# Mutating a nanobody against an acyl carrier protein

A tyrosine on a loop, with leucines and acidic residues nearby, marks the site studied here on an acyl carrier protein from Actinomycetes. The binder is a nanobody, which approaches with its loops CDR1, CDR2 and CDR3.

Target sequence: MPPSEAVEPAPAAQANNEGDDVVDRPTARAIRSDLQSDLARVLYCDETDLSDDATFVELGLDSILGLEFLASINARYGIRENIDAVYEHPTLAQLTQYLAQRVSAQAGDR

Starting nanobody: QVQLQESGGGLVQPGGSLRLSCAASGLTFSINTMGWFRQAPGKEREFVAMIRRLSGRIDYADSVKGRFTISRDNGKNTVYLQMDSLKPEDTAVYYCAAASRVVRSDYFGSLANSWGQGTQVTVSS

Backbone model:
């Protein structure tokens, strides 16, 4: 995943030569990893405890911790979602999909 | 609002076995981690084992791996600790604990919401 360790430049299919062209537009995979890390920090758990399909409520995320999780998301991606984003997309898989679309739309808007 | 009741402690010779039980009652839907701690006289309470509700993943303290087995009874909100090959250093009060969150083992003691009253295990040499 990480990138591109791949690189001999010839087929530059990974021709992101400035190396940072996606700084403002993270991929779904990167978003998923970020969310897992942030949620594990908020819950004080191992990332391996966090399945894609468990709901945040099932994992023990209460309203106070949910606001902390939301704040980390908003700060990381420069967006202003309210808590409904977490409740309407209540698993890591669903929230990742939503945020990938949300963050891409914001970047395209500028 | 979760109450925990341990049972199964007692006196046993070195090399023997005991099985502890911990029954949870009350708002048991909120439990995401259950497990066991122990405290010997004059020592700090220490983690023994835990099991997570959703994933089923288990952690043990290094001192008990291979000798102790934690398990959980489906639908009855009871966890068990099978203790085999007991040693005098296993002598302690054993406490059941539950947390509303999925937690790492090193945070379980500080984040547990409910504790049992403890059951004495004595391994006499």
């Amino acid at each position: 995943m990480p990138p591109s360790e791949a690189v001999e430049p010839a087929p530059a299919a990974q021709a992101n030569n400035e190396g940072d062209d996606v700084v403002d537009r993270p991929t779904a995979r990167a978003i998923r990893s970020d969310l897992q890390s942030d949620l594990a920090r908020v819950l004080y758990c191992d990332e391996t405890d966090l399945s894609d399909d468990a709901t945040f409520v099932e994992l023990g995320l209460d309203s106070i911790l949910g606001l902390e999780f939301l704040a980390s998301i908003n700060a990381r991606y420069g967006i202003r979602e309210n808590i409904d984003a977490v409740y309407e997309h209540p698993t890591l898989a669903q929230l990742t999909q939503y945020l990938a679309q949300r963050v891409s739309a914001q970047a395209g808007d500028r | 609002q979760v109450q925990l009741q341990e049972s199964g402690g007692g006196l046993v010779q070195p090399g023997g076995s005991l099985r502890l039980s911990c029954a949870a009652s009350g708002l048991t839907f909120s439990i995401n981690t259950m497990g066991w701690f122990r405290q010997a006289p004059g020592k700090e309470r220490e983690f023994v084992a835990m099991i997570r509700r959703l994933s089923g993943r288990i952690d043990y303290a290094d001192s008990v791996k291979g000798r102790f087995t934690i398990s959980r009874d489906n639908g009855k909100n009871t966890v068990y600790l099978q203790m085999d090959s007991l040693k005098p250093e296993d002598t302690a009060v054993y406490y059941c604990a539950a947390a509303s969150r999925v937690v790492r083992s090193d945070y379980f003691g500080s984040l547990a919401n409910s504790w049992g009253q403890g059951t004495q295990v004595t391994v006499s040499s």

All structures here are computed, and each mutation's effect is inferred from them rather than measured. Every mutant is compared with the template, the best design so far, and its mutations carry forward only if it becomes the new template.

## R to L at positions 52 and 57, Y to R at position 107

In CDR2, R52 and R57 form salt bridges with the target's D46 and D49, while Y107 in CDR3 rests against the target's Y44. What happens when all three change?

Prediction: The combination is predicted to be harmful, and the nanobody has no reliable placement. Leucine cannot pair with aspartate, a plausible cause, but position 107 may share the blame.

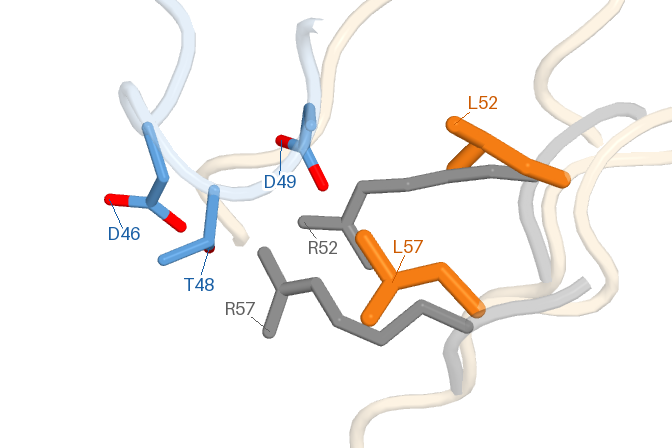
R to L at positions 52 and 57, overlaid on the template's pose near target D46, T48 and D49, with old side chains gray, new ones orange and target residues blue. The close-ups each come from a single predicted structure, whose polar contacts are dashed; the text goes by what most predictions agree on, which may be fewer bonds.

## N to D at position 32, S to T at position 100, Y to G at position 107

N32 in CDR1 hydrogen-bonds to the target's E58 backbone and touches its L59. In CDR3, S100 grazes target L59 and G60, and Y107 meets target Y44. How do an added acid, an added methyl and a deleted ring fare together?

Prediction: This set is predicted to be helpful and becomes the template. D32 has no lasting contact, T100 skims target G60, and G107 scarcely reaches Y44. The binder's L54 now meets target L59, and its S55 touches and hydrogen-bonds to target D49, while its R104 stops packing against D46. A better-seated CDR2 may explain the gain, but no single mutation can be credited.

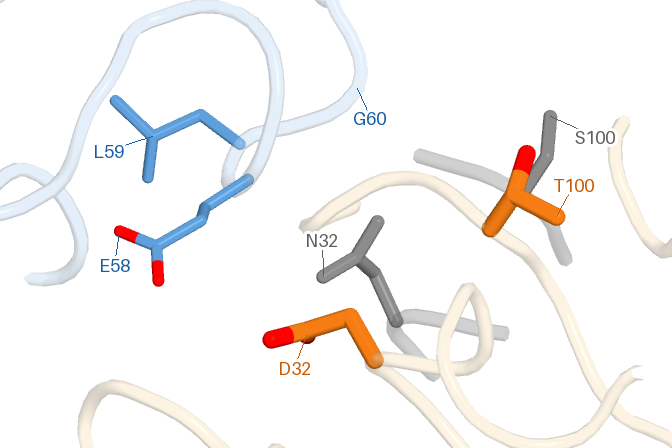
N to D at position 32 and S to T at position 100, beside target E58, L59 and G60.

## R to V at position 101, R to S at position 104, D to S at position 106

In CDR3, R101 hydrogen-bonds to the target's L43 backbone, R104 pairs with its D46, and D106 hydrogen-bonds to its Y44. Can small neutral residues stand in?

Prediction: The swap is predicted to be very harmful, leaving no dependable pose. Lost polar contacts are the likely cause, though their individual shares are unclear.

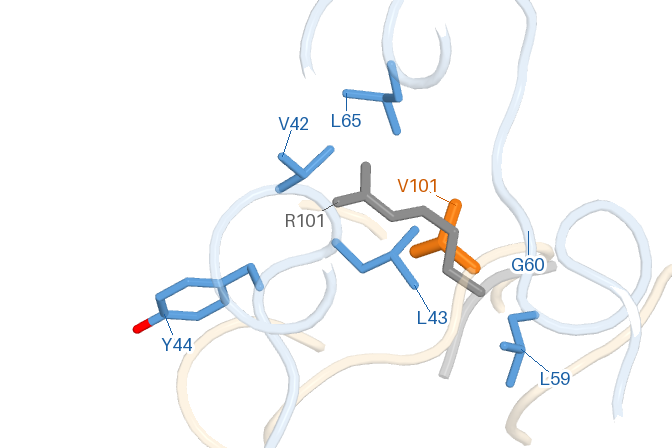
R to V at position 101, overlaid on the template's pose near target L43, G60 and L65.

## R to Q at position 101

Besides its hydrogen bond, the binder's R101 lies against target L43 and G60. Does glutamine, also a hydrogen-bond donor, serve here?

Prediction: Glutamine is predicted to be very harmful, and the complex becomes uncertain. It may lack the reach, or the positive charge that suits an acidic target.

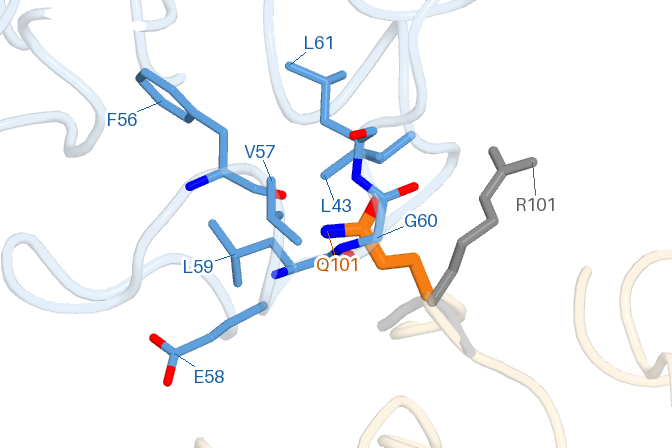
R to Q at position 101, overlaid on the template's pose near target L43, L59 and G60.

## R to I at position 104

The binder's R104 shares a backbone hydrogen bond with target Y44, touches Y44 and C45, and forms a salt bridge with D46. What does isoleucine do?

Prediction: It is predicted to be very harmful, with no clear docking arrangement. Isoleucine retains a backbone able to hydrogen-bond, so suspicion falls on the missing charge or its branched shape.

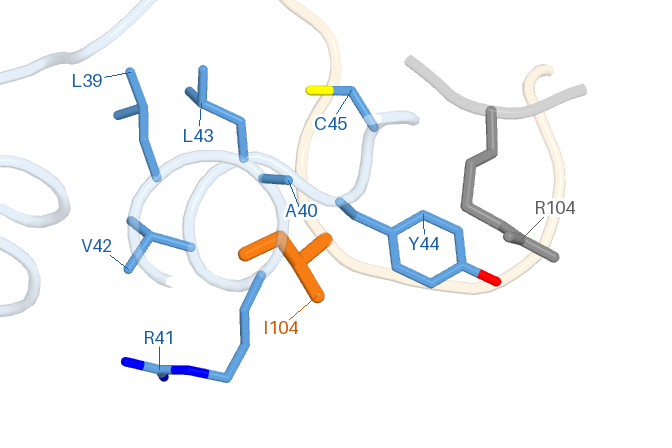
R to I at position 104, overlaid on the template's pose near target L43, Y44 and C45.

## R to H at position 52, L to I at position 54, R to L at position 104

In CDR2, R52 pairs with target D49, and L54 leans on target E58 and L59. The binder's R104 spans target Y44 to D46. How does this trio of mutations fare?

Prediction: The mutant is predicted to be very harmful and cannot be placed reliably. Losing the arginines' salt bridges probably matters, although position 54 is not tested separately.

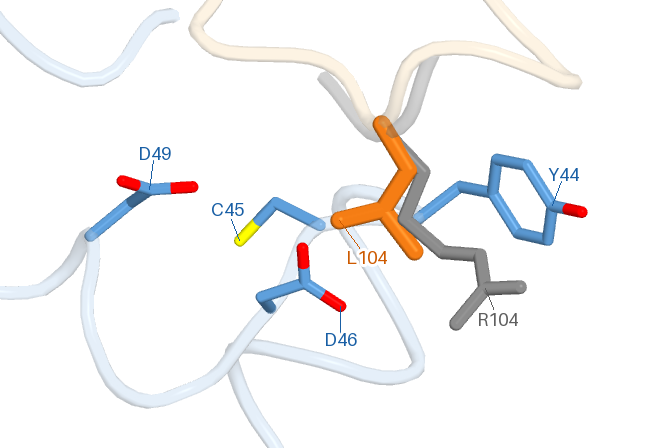
R to L at position 104, overlaid on the template's pose near target Y44, C45 and D46.

## R to Y at position 52

The binder's R52 both presses against target D49 and complements its charge. Can tyrosine take its place?

Prediction: This mutation alone is predicted to be very harmful, and no trustworthy pose emerges. A neutral hydroxyl seems a poor substitute for a positive charge beside aspartate.

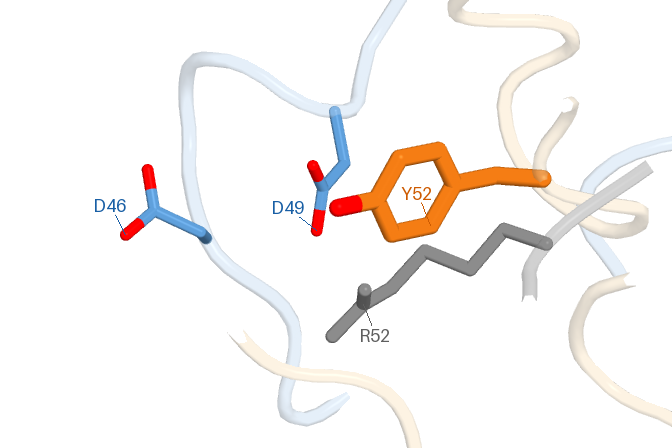
R to Y at position 52, beside target D46 and D49.

## F to S at position 29, R to L at position 52, G to Y at position 107

F29 in CDR1 has no persistent target contact, the binder's R52 pairs with target D49, and its G107 brushes target Y44. What follows when the ring returns at 107 alongside the other mutations?

Prediction: Together they are predicted to be very harmful, with the placement unresolved. The loss of R52 could suffice, given the previous mutant, but the others may contribute.

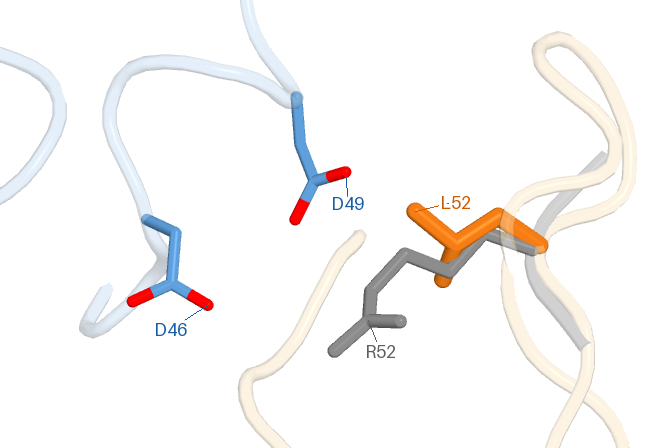
R to L at position 52, overlaid on the template's pose near target D46 and D49.

## R to F at position 101

The binder's R101 sits against target L43 and G60 and bonds to the L43 backbone. Does an aromatic ring suit these nonpolar neighbours?

Prediction: Phenylalanine is predicted to be very harmful and yields no convincing complex. Since glutamine also fares badly, this position seems to need arginine's combination of length, hydrogen bonding and charge.

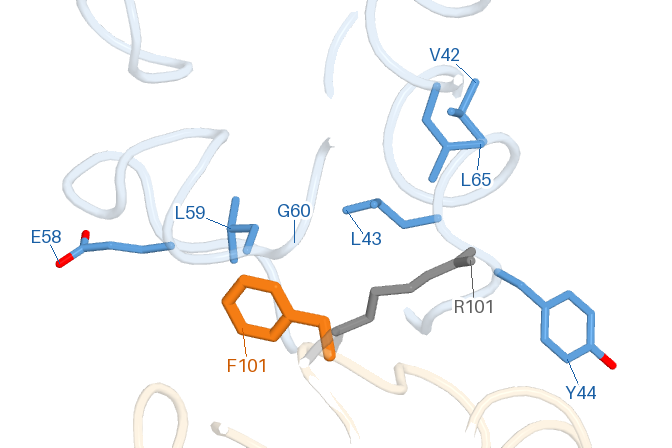
R to F at position 101, overlaid on the template's pose near target L43, G60 and L65.

## V to A at position 102

V102 in CDR3 touches target C45, D49 and L59, and shares a backbone hydrogen bond with L59. What comes of trimming it?

Prediction: Alanine is predicted to be helpful and joins the template. A102 keeps only the D49 contact. The binder's R57 gains packing against D49 as R52 loses it, and R101 leaves target G60. These contacts do not readily explain the gain, though a smaller residue may ease crowding.

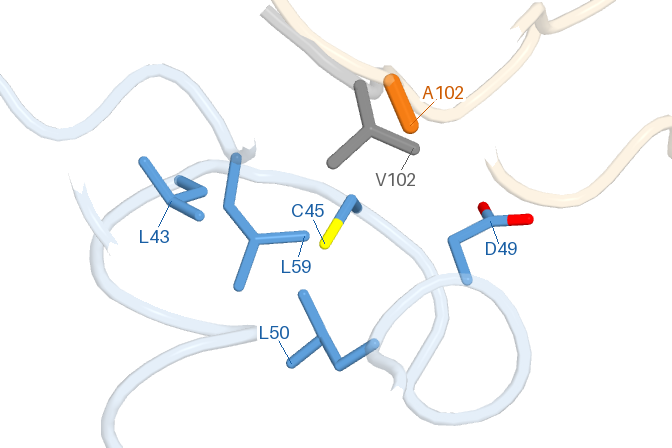
V to A at position 102, beside target C45, D49 and L59.

## R to H at position 52, L to G at position 54, R to S at position 57

Within CDR2, R52 pairs with target D49, and L54 touches target E58 and L59. R57 lies along target D46, T48 and D49, bridging to both acids. How does the loop do with shorter side chains?

Prediction: The change is predicted to be very harmful, leaving the orientation undefined. Stripping positive charge from a loop facing aspartates is a likely reason, and glycine may also loosen it.

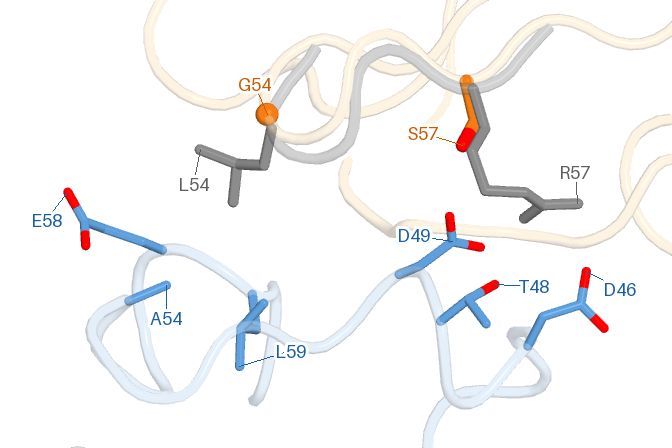
R to S at position 57 and L to G at position 54, overlaid on the template's pose near target D46, D49, E58 and L59.

## S to I at position 55

S55 in CDR2 touches target D49 and hydrogen-bonds to it. What does a larger, nonpolar residue bring?

Prediction: Isoleucine is predicted to be very harmful, with no reliable fit. It removes the hydroxyl and probably pushes hydrocarbon against a charged group.

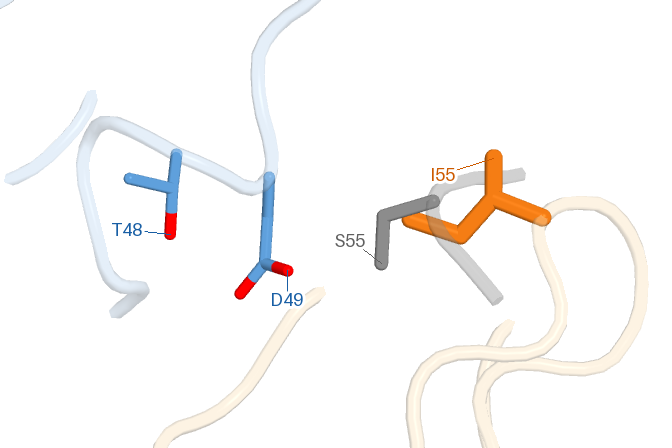
S to I at position 55, overlaid on the template's pose near target T48 and D49.

## R to F at position 104

The binder's R104 still lies against target Y44 and C45 while pairing with D46. Can a ring work beside that tyrosine?

Prediction: The ring is predicted to be very harmful, and the pose is uncertain. Branched and aromatic replacements both fail, which points toward the lost salt bridge.

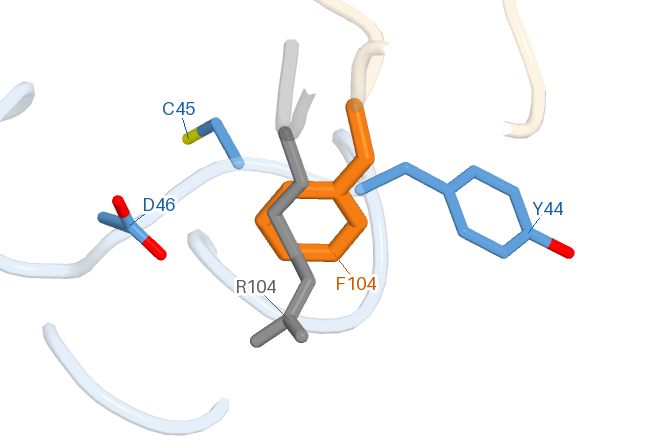
R to F at position 104, beside target Y44, C45 and D46.

## R to H at position 52

In this template, the binder's R52 contributes a salt bridge to target D49. How does histidine fare on its own?

Prediction: Histidine is predicted to be very harmful, giving no settled arrangement. Shorter and mostly uncharged at neutral pH, it probably cannot sustain the bridge.

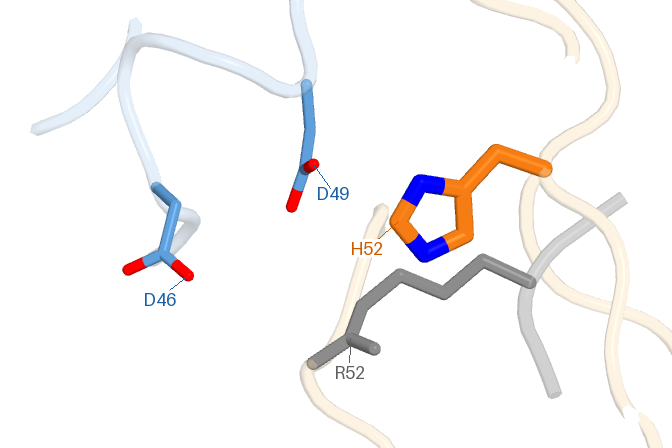
R to H at position 52, beside target D46 and D49.

## D to G at position 106

D106 in CDR3 hydrogen-bonds to target Y44. What happens when an acid is removed from a binder facing an acidic target?

Prediction: Removal is predicted to be very harmful, and the nanobody loses its defined position. The hydrogen bond may outweigh any general repulsion, or glycine may make CDR3 too flexible.

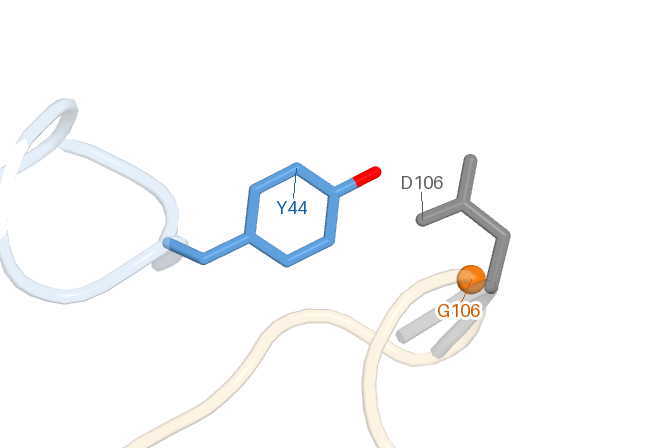
D to G at position 106, overlaid on the template's pose near target Y44.

## D to N at position 32

D32 in CDR1 makes no stable contact with the target. What does returning to the starting residue do?

Prediction: The reversal is predicted to be helpful and enters the template. N32 again hydrogen-bonds to the target's E58 backbone. The binder's R52 gains packing against target D49, and R101 against target L65, while L54 leaves E58 and L59 and R57 stops packing against D49. Asparagine probably suits this spot because it can donate a hydrogen bond and does not repel E58. This suggests the earlier triple mutant gained through position 100, 107 or both.

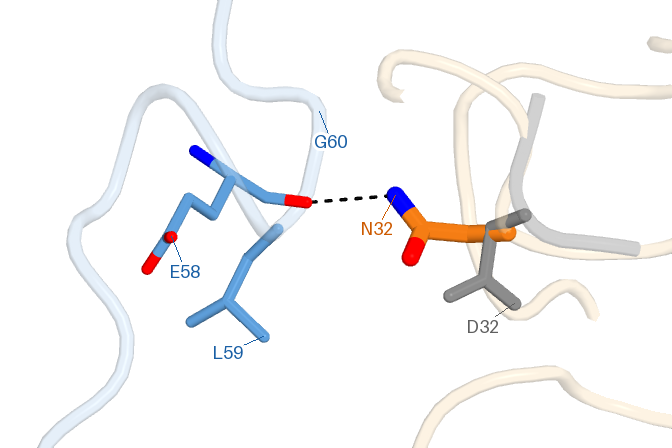
D to N at position 32, beside target E58, L59 and G60.

## R to Y at position 52, with N32 and A102

The binder's R52 again touches target D49 and forms a salt bridge with it. Does tyrosine behave differently in this template?

Prediction: Once more it is predicted to be very harmful. Y52 rests against D49 without a salt bridge, and the binder's R104 loses its bridge to target D46. Contact without charge appears insufficient here.

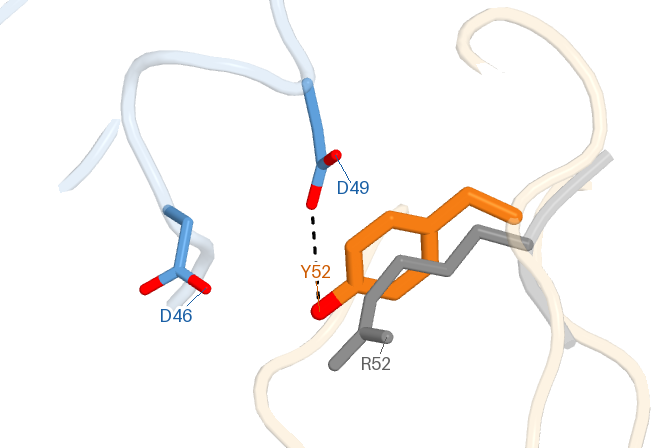
R to Y at position 52, beside target D46 and D49.

## S to T at position 100, V to A at position 102, Y to G at position 107

The best design overall is the mutant that restores N32, which differs from the start by these three CDR3 mutations. Together they are predicted to be very helpful, although confidence in the modelled interface is only moderate.

Final nanobody: QVQLQESGGGLVQPGGSLRLSCAASGLTFSINTMGWFRQAPGKEREFVAMIRRLSGRIDYADSVKGRFTISRDNGKNTVYLQMDSLKPEDTAVYYCAAATRAVRSDGFGSLANSWGQGTQVTVSS

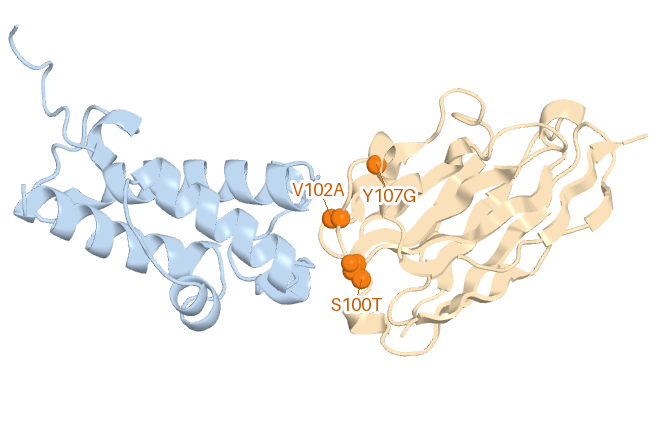
The whole final complex, with the target pale blue, the binder pale orange and side chains that differ from the start as orange spheres.

## What this target wants

The predictions favor arginines at binder positions 52, 57 and 104, facing the target's D46 and D49. Single mutations support this at 52 and 104, whereas 57 changes only alongside others. They also favor arginine at 101, which reaches the target's L43 backbone and lies against G60 and L65.

Small hydrogen-bonding side chains complete the preferred pattern: asparagine at 32 for the target's E58 backbone, serine at 55 for its D49, and aspartate at 106 for its Y44. The binder's L111 also rests on Y44 but is untested. Alanine is favored over valine at 102, while T100 and G107 are supported only as a pair.

The predictions argue against trading the interface arginines for neutral residues, whether polar, aliphatic or aromatic, and against isoleucine at 55, glycine at 106 or aspartate at 32.